# Fitting a nanobody to a copper chaperone

A glutamate sits on a helix of our target, offering a negative charge right beside a patch of valine, alanine and threonine. The target is the copper insertion chaperone and transporter component from Actinomycetota, possibly just one domain of it, and the binder is a 122-residue nanobody. All structures and binding outcomes here are computed, not measured.

Target sequence: MSTLDFTVSGMTCQHCVASVTEEVTELPGVSEVDVDLATGRLHVVGEVTAEQVQAAVAEAGSYTAQPA

Starting nanobody: EVQVVESGGGLVQPGGSLRLSCAASGFPSTWTILDIGWYRQAPGNQHERVAIIEEDGSTDYPDSVKGRFTISRDNAKNTGYLQMNSLKSEDTAVYYCATFFRVSADRFRMYWGQGTQVTVSS

Predicted structure:
Amino acid sequence: MSTLDFTVSGMTCQHCVASVTEEVTELPGVSEVDVDLATGRLHVVGEVTAEQVQAAVAEAGSYTAQPA
Amino acid sequence: EVQVVESGGGLVQPGGSLRLSCAASGFPSTWTILDIGWYRQAPGNQHERVAIIEEDGSTDYPDSVKGRFTISRDNAKNTGYLQMNSLKSEDTAVYYCATFFRVSADRFRMYWGQGTQVTVSS
Repeated sequence: MSTLDFTVSGMTCQHCVASVTEEVTELPGVSEVDVDLATGRLHVVGEVTAEQVQAAVAEAGSYTAQPA
Repeated sequence: EVQVVESGGGLVQPGGSLRLSCAASGFPSTWTILDIGWYRQAPGNQHERVAIIEEDGSTDYPDSVKGRFTISRDNAKNTGYLQMNSLKSEDTAVYYCATFFRVSADRFRMYWGQGTQVTVSS
């Protein structure tokens, strides 16, 4: 079980957050996804790697996750 | 604590129908349910989204289920529904509900249920 934190560039609205959250939650092993839109922070709990989360964020759109 | 619980799965023959329910509970009254989504996973496959309904009632479906599945929600009961008609053997999967919450002005969380089995077999 890993706890990972990221700063996500490009999230500007609720629909952006919904898209990012959906793609990350679909990763096998994710237990919890928490997003703070004001800061761009993404908190992920699960059996996942930073690379998997970064790829999922990129699949959601024009967003980029950097480890925080 | 926060729970998302699916129900309504079962065994049906091809051409049959099932109605799934997704009940969300255990969250503070200050949270808002924004989206309710249904996903499915057959053994050996990745998750596939089969329906989503937004707070304003807007819905979306992939072509694989469009015209056969209908998502709805009852905001007073914090419950989402998936009506599945004209079921095919390829619809056999565990169906999961994910509920997307606004926790505060800029904070969001998603919770995923444990799933309910749907089996379509002659």

Numbering runs sequentially along each chain, without an antibody scheme. That glutamate, target E22, meets the binder's framework residues Y39 and R49. The binder's CDR3 loop covers the neighboring helix surface and forms backbone hydrogen bonds with target V33, V35 and L37. Each variant builds on the running best, initially this starting design.

## 1. R107V and F108H

Does pairing R107V with F108H enhance affinity? No, predicted affinity is diminished.

In the starting CDR3, R107 forms a salt bridge with target D34, while F108 rests against target Q14, V17 and L37. Valine removes the charge, and histidine brings a smaller, more polar ring. The variant has no reliable modelled pose, and either swap could be responsible.

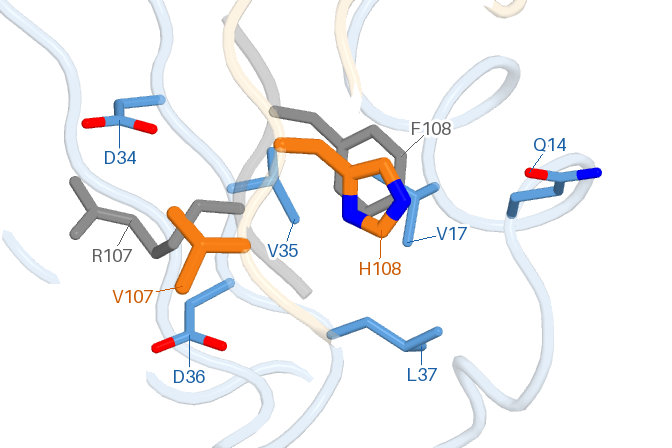
R107V and F108H near target Q14, V17, D34, V35, D36 and L37, with old side chains gray, new ones orange and target residues blue. Throughout, dashed lines are the polar contacts of just the one model drawn; only those that persist from model to model count as bonds in the text.

## 2. R102L and R107Y

How do R102L and R107Y rate together? Most likely harmful, the prediction says.

Both remove CDR3 arginines: R102 hydrogen-bonds to target Q14, and R107 pairs with target D34. Losing positive charge plausibly hurts against this acidic site, but the variant cannot be placed with confidence and the two effects remain tangled.

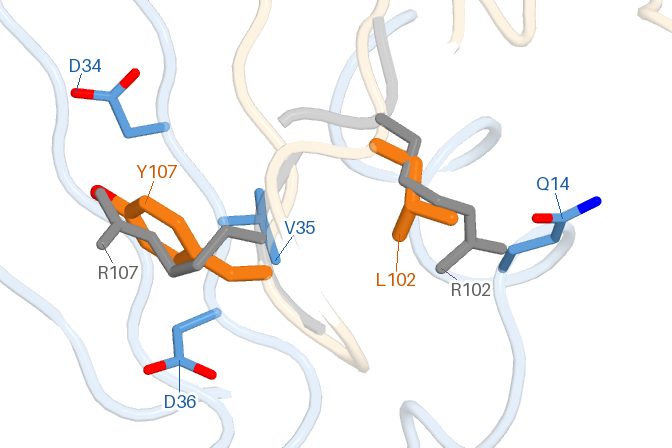
R102L and R107Y with target Q14, D34, V35 and D36.

## 3. M110T

What happens to binding with M110T? It is predicted to decrease.

Binder M110, in CDR3, lies against target T21 and T25 while its backbone bonds to target V33. Short, branched threonine probably cannot match methionine's flexible reach, though no dependable pose emerges to confirm that.

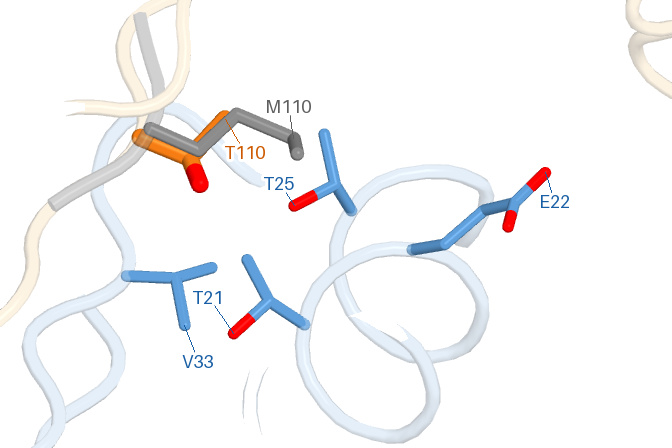
M110T with target T21, E22, T25 and V33.

## 4. R102T

Should R102T go into an affinity-maturation round? No, it seems to undermine predicted binding.

This time binder R102 changes alone, and the docking becomes uncertain. Threonine can form hydrogen bonds, but may be too short to reach target Q14. The earlier leucine could not supply that bond either.

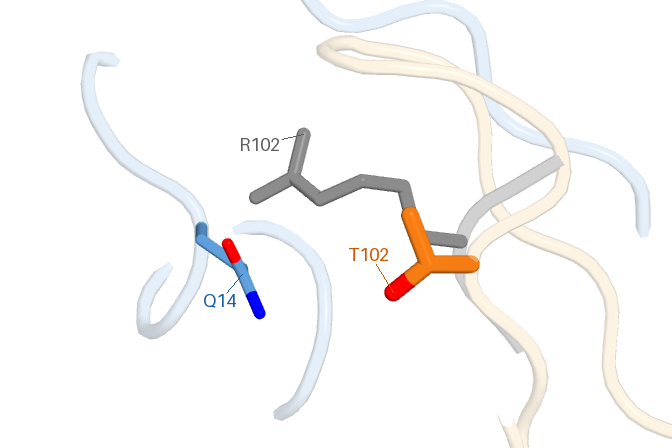
R102T with target Q14.

## 5. L34P

True or false: L34P would outperform the running best? False, it is expected to underperform, so the starting design stays.

Binder L34, in CDR1, leans on target Q14. Proline shortens the side chain's reach and restricts the backbone, which may distort the loop. Its own contacts are unresolved.

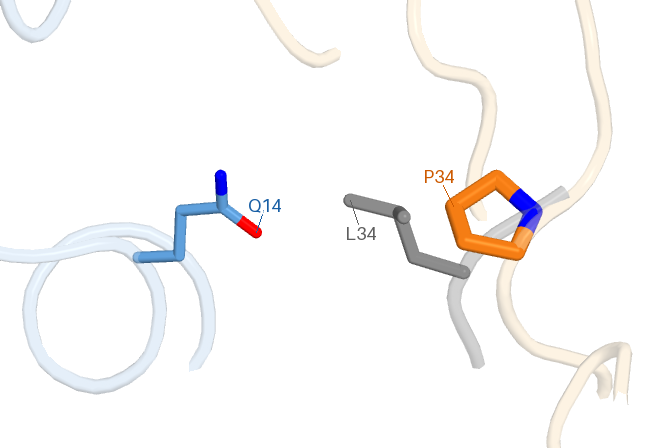
L34P with target Q14.

## 6. E54R

Does E54R show enhanced affinity over the running best? Yes, predicted affinity is enhanced, and the swap is carried forward.

In CDR2, the old glutamate only grazes target H15, and the new arginine only grazes target E22. Elsewhere, binder Y39 gains contact with target T25, while binder D35 ends up close to the like-charged E22. Direct contacts explain little here, but replacing an acid with a base probably suits this negative surface.

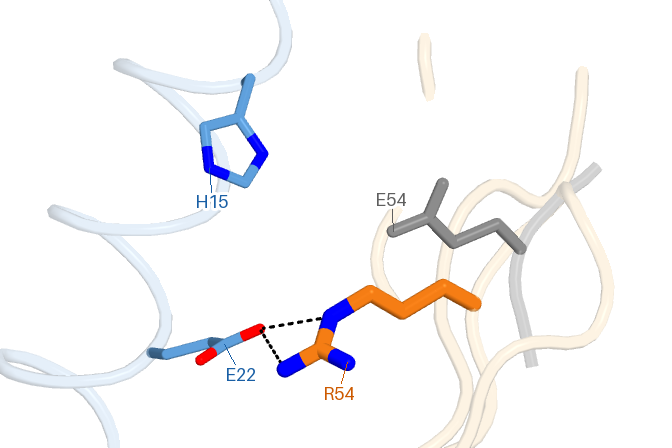
E54R with target H15 and E22.

## 7. F108L

How does F108L rate as a modification? Most likely very harmful, with a large predicted loss.

Leucine keeps binder position 108 hydrophobic but gives up the flat ring lying against target Q14, V17 and L37. No convincing complex results, suggesting that this spot needs size and shape as well as greasiness.

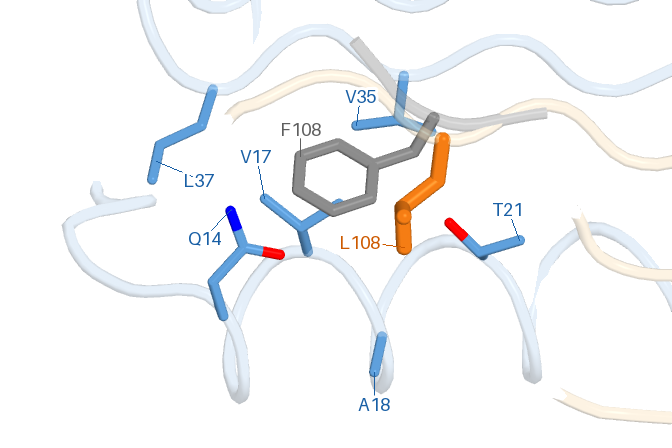
F108L with target Q14, V17, A18, T21, V35 and L37.

## 8. D35N and F108Y

What happens when D35N and F108Y go in together? Predicted binding increases, and both join the running best.

In CDR1, neutral N35 hydrogen-bonds to target E22, where aspartate placed one negative charge near another. Binder Y108 preserves phenylalanine's packing and its backbone bond to target V35, and framework H47 gains contact with target P28. Relief of repulsion is an appealing explanation, but neither swap is tested alone.

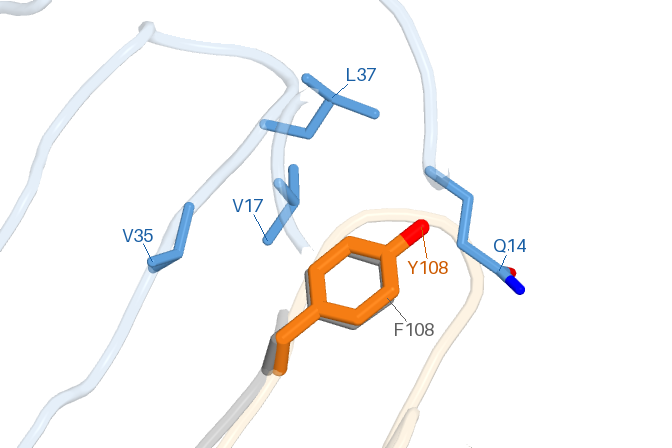
F108Y with target Q14, V17, V35 and L37.

## 9. R54D

Does R54D belong in an affinity-maturation round? No, it seems to undermine predicted binding severely.

In the running best, binder R54 now forms a salt bridge with target E22. Aspartate would replace that attraction with repulsion, a plausible reason why the variant finds no trustworthy pose.

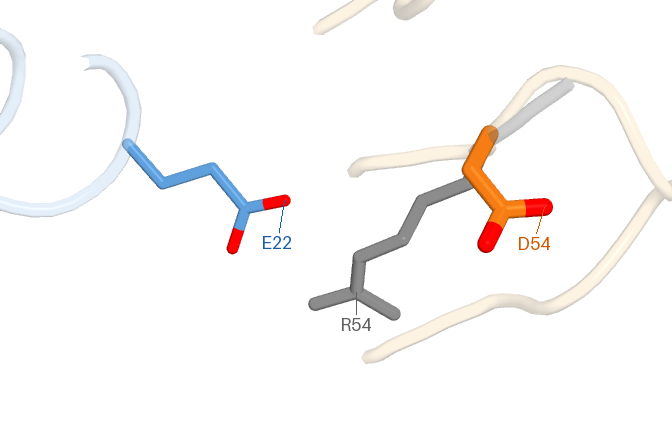
R54D near target E22, with the variant laid onto the earlier design's pose.

## 10. F100Y

True or false: F100Y would beat the running best? False, it is predicted to fall far behind.

Binder F100, in CDR3, covers target V17, A18 and T21. Tyrosine adds only a hydroxyl, yet the binding arrangement becomes uncertain. This largely nonpolar patch may have neither room nor a well-placed partner for that group.

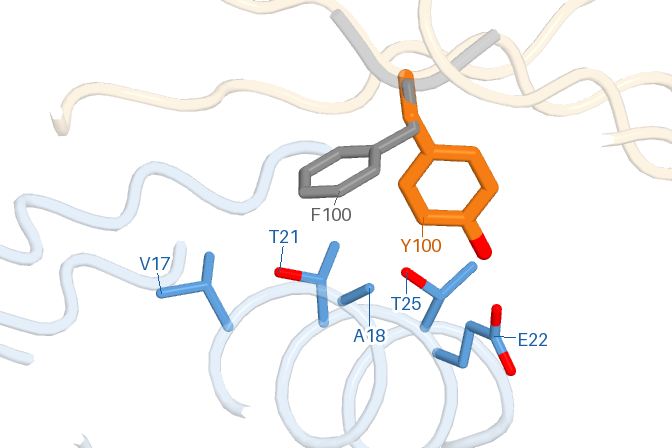
F100Y with target V17, A18, T21, E22 and T25.

## 11. N35D and M110T

Do N35D and M110T together enhance affinity? No, computed affinity is greatly diminished.

Binder N35 reverts to an acid beside target E22, and threonine replaces the methionine now touching target T25, E32 and V33. The new contacts cannot be read reliably. M110T already hurts by itself in variant 3, so the share due to N35D is unknown.

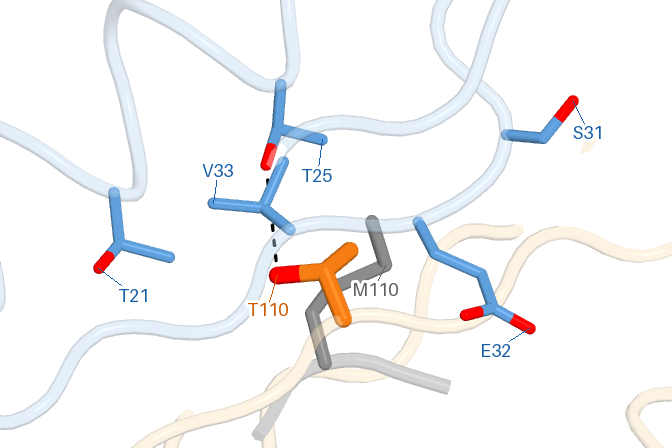
M110T with target T21, T25, S31, E32 and V33.

## 12. R54P

How should we rate R54P? Very harmful, most likely, going by the prediction.

Proline cannot keep the binder's salt bridge from position 54 to target E22, and it may also bend CDR2 out of shape. Without a credible pose, lost charge and backbone strain cannot be told apart.

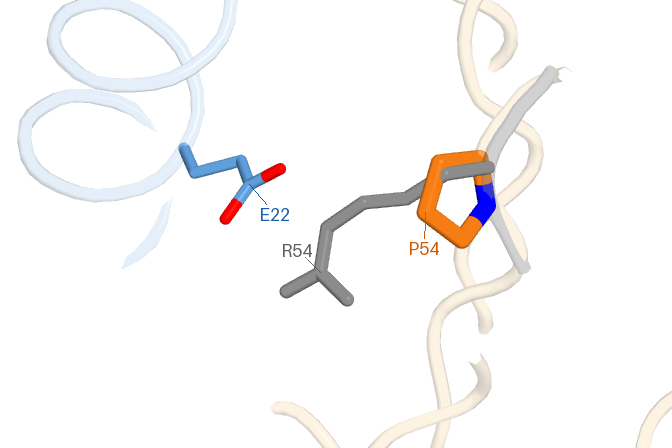
R54P near target E22, with the variant overlaid on the earlier design's pose.

## 13. N35D and R54D

What does introducing N35D with R54D do to binding? Modelled binding decreases sharply.

Binder N35 and R54 both engage target E22, through a hydrogen bond and a salt bridge respectively. Aspartates would crowd that glutamate with negative charge. The complex is too uncertain to inspect, but repulsion fits the result for R54D alone.

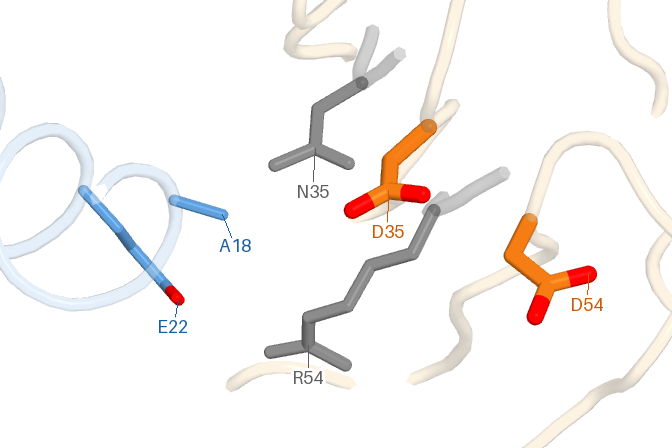
N35D and R54D with target A18 and E22.

## 14. F100L

Should F100L go into an affinity-maturation round? Yes, it seems to boost predicted binding greatly, and this variant becomes the running best.

Binder L100 keeps contact with target A18 and T21 but lets go of V17, while framework R49 settles against target E22. The contacts alone hardly explain so large a gain. Given the loss with tyrosine, a smaller nonpolar side chain may let the helix seat more comfortably.

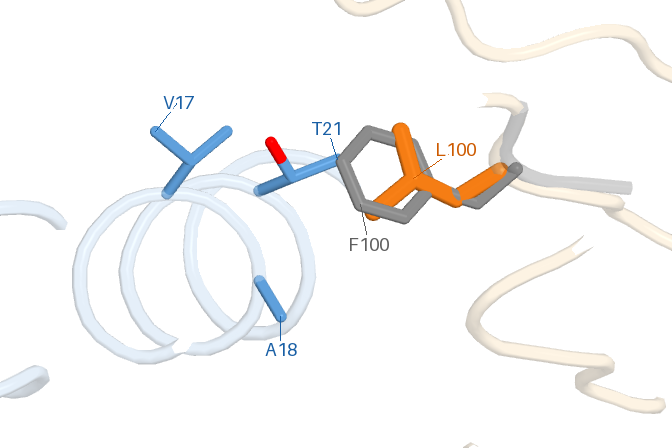
F100L with target V17, A18 and T21.

## 15. R109F

True or false: R109F would outperform the running best? False, it is predicted to underperform by a wide margin.

In CDR3, phenylalanine still touches target D34 but cannot reproduce arginine's salt bridge. Binder R102 also loses its hydrogen bond to target Q14, and binder M110 its contact with target E32. Covering an acid appears to be a poor substitute for pairing with its charge.

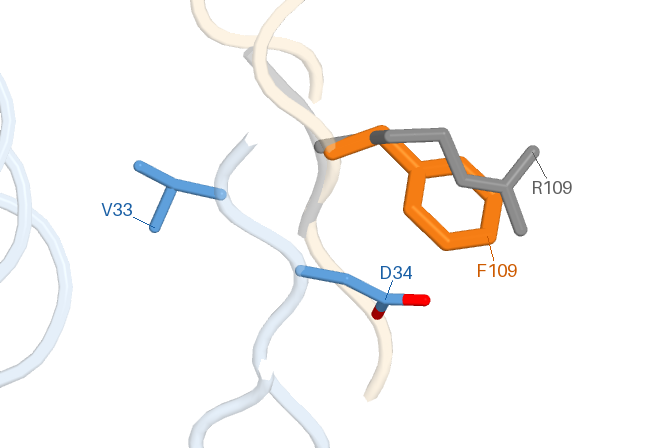
R109F with target V33 and D34.

## 16. D106F and M110E

Does combining D106F with M110E enhance affinity? No, it is diminished in the prediction.

Both CDR3 positions keep their backbone bonds. Binder F106 adds packing against target L37, while E110 trades packing against target E32 and V33 for contact and a hydrogen bond with T25. In the framework, H47 gains a bond to the backbone of target L27, but W112 loses its hold on target V30 and S31. Glutamate may be unwelcome near this acidic strand, though its effect is not isolated.

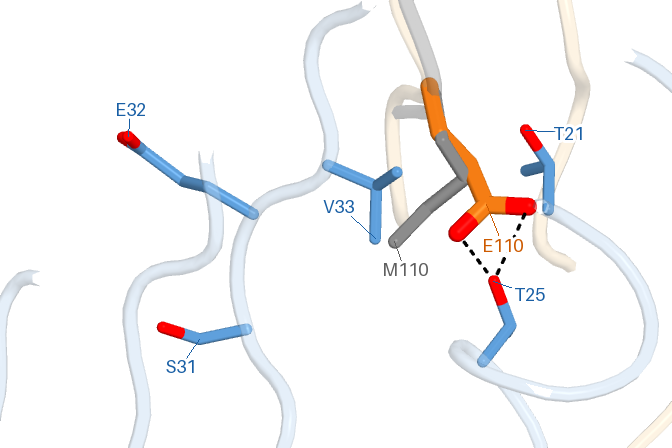
M110E with target T21, T25, S31, E32 and V33.

## 17. D106Y

What happens to binding with D106Y? Predicted binding stays about where it is, and the running best keeps D106.

Tyrosine retains the backbone bond to target L37 and the contact with A38, and adds packing against L37. This position seems to work mainly through its backbone, which points tentatively to M110E as the trouble in the previous variant.

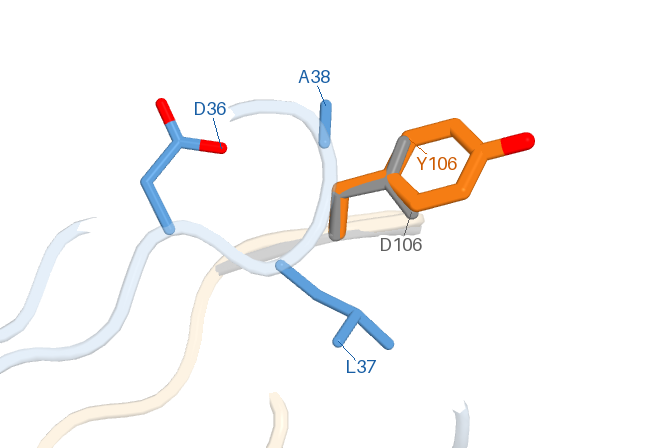
D106Y with target D36, L37 and A38.

## 18. R107K

Is R107K worth including in affinity maturation? No, it seems to weaken predicted binding.

Binder R107 forms a salt bridge with target D34 while lying against D36. Lysine pairs with D36 instead, and binder M110 loses contact with target E32. Positive charge alone appears insufficient, perhaps because arginine's longer reach and broad tip serve both aspartates.

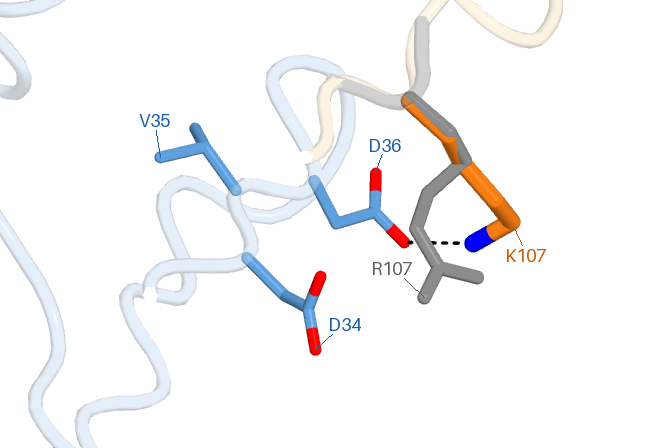
R107K with target D34, V35 and D36.

## What this target wants from a binder

The overall best is variant 14, carrying D35N, E54R, F100L and F108Y. It has a confidently modelled interface and is predicted to bind far better than the start.

Final sequence: EVQVVESGGGLVQPGGSLRLSCAASGFPSTWTILNIGWYRQAPGNQHERVAIIREDGSTDYPDSVKGRFTISRDNAKNTGYLQMNSLKSEDTAVYYCATLFRVSADRYRMYWGQGTQVTVSS

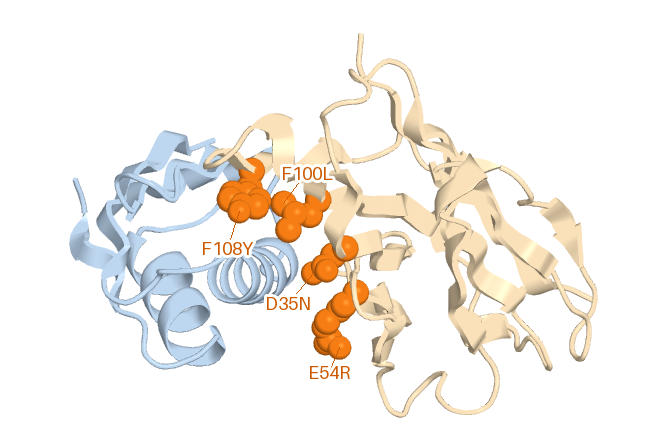
The whole final complex, with the target pale blue, the binder pale orange and side chains that differ from the start as orange spheres.

The predictions favor positive or neutral polar partners around target E22: arginine at binder position 54 and probably asparagine at 35, alongside the unchanged R49. At target D34, they favor arginines at binder positions 107 and 109.

The hydrophobic contacts call for different shapes. Binder position 100 does best with leucine against target A18 and T21, whereas 108 prefers tyrosine or phenylalanine against target Q14, V17 and L37. Methionine remains the best option tried at binder 110, which joins 106 and 108 in bonding to the target's backbone. Binder L34 and R102 are worth keeping beside target Q14.

The predictions argue against acids facing target E22, proline at binder 34 or 54, threonine at 102 or 110, tyrosine at 100 and leucine at 108. They favor a binder that pairs with the target's strand, answers its acids with arginines and matches each nonpolar patch with a side chain of suitable size.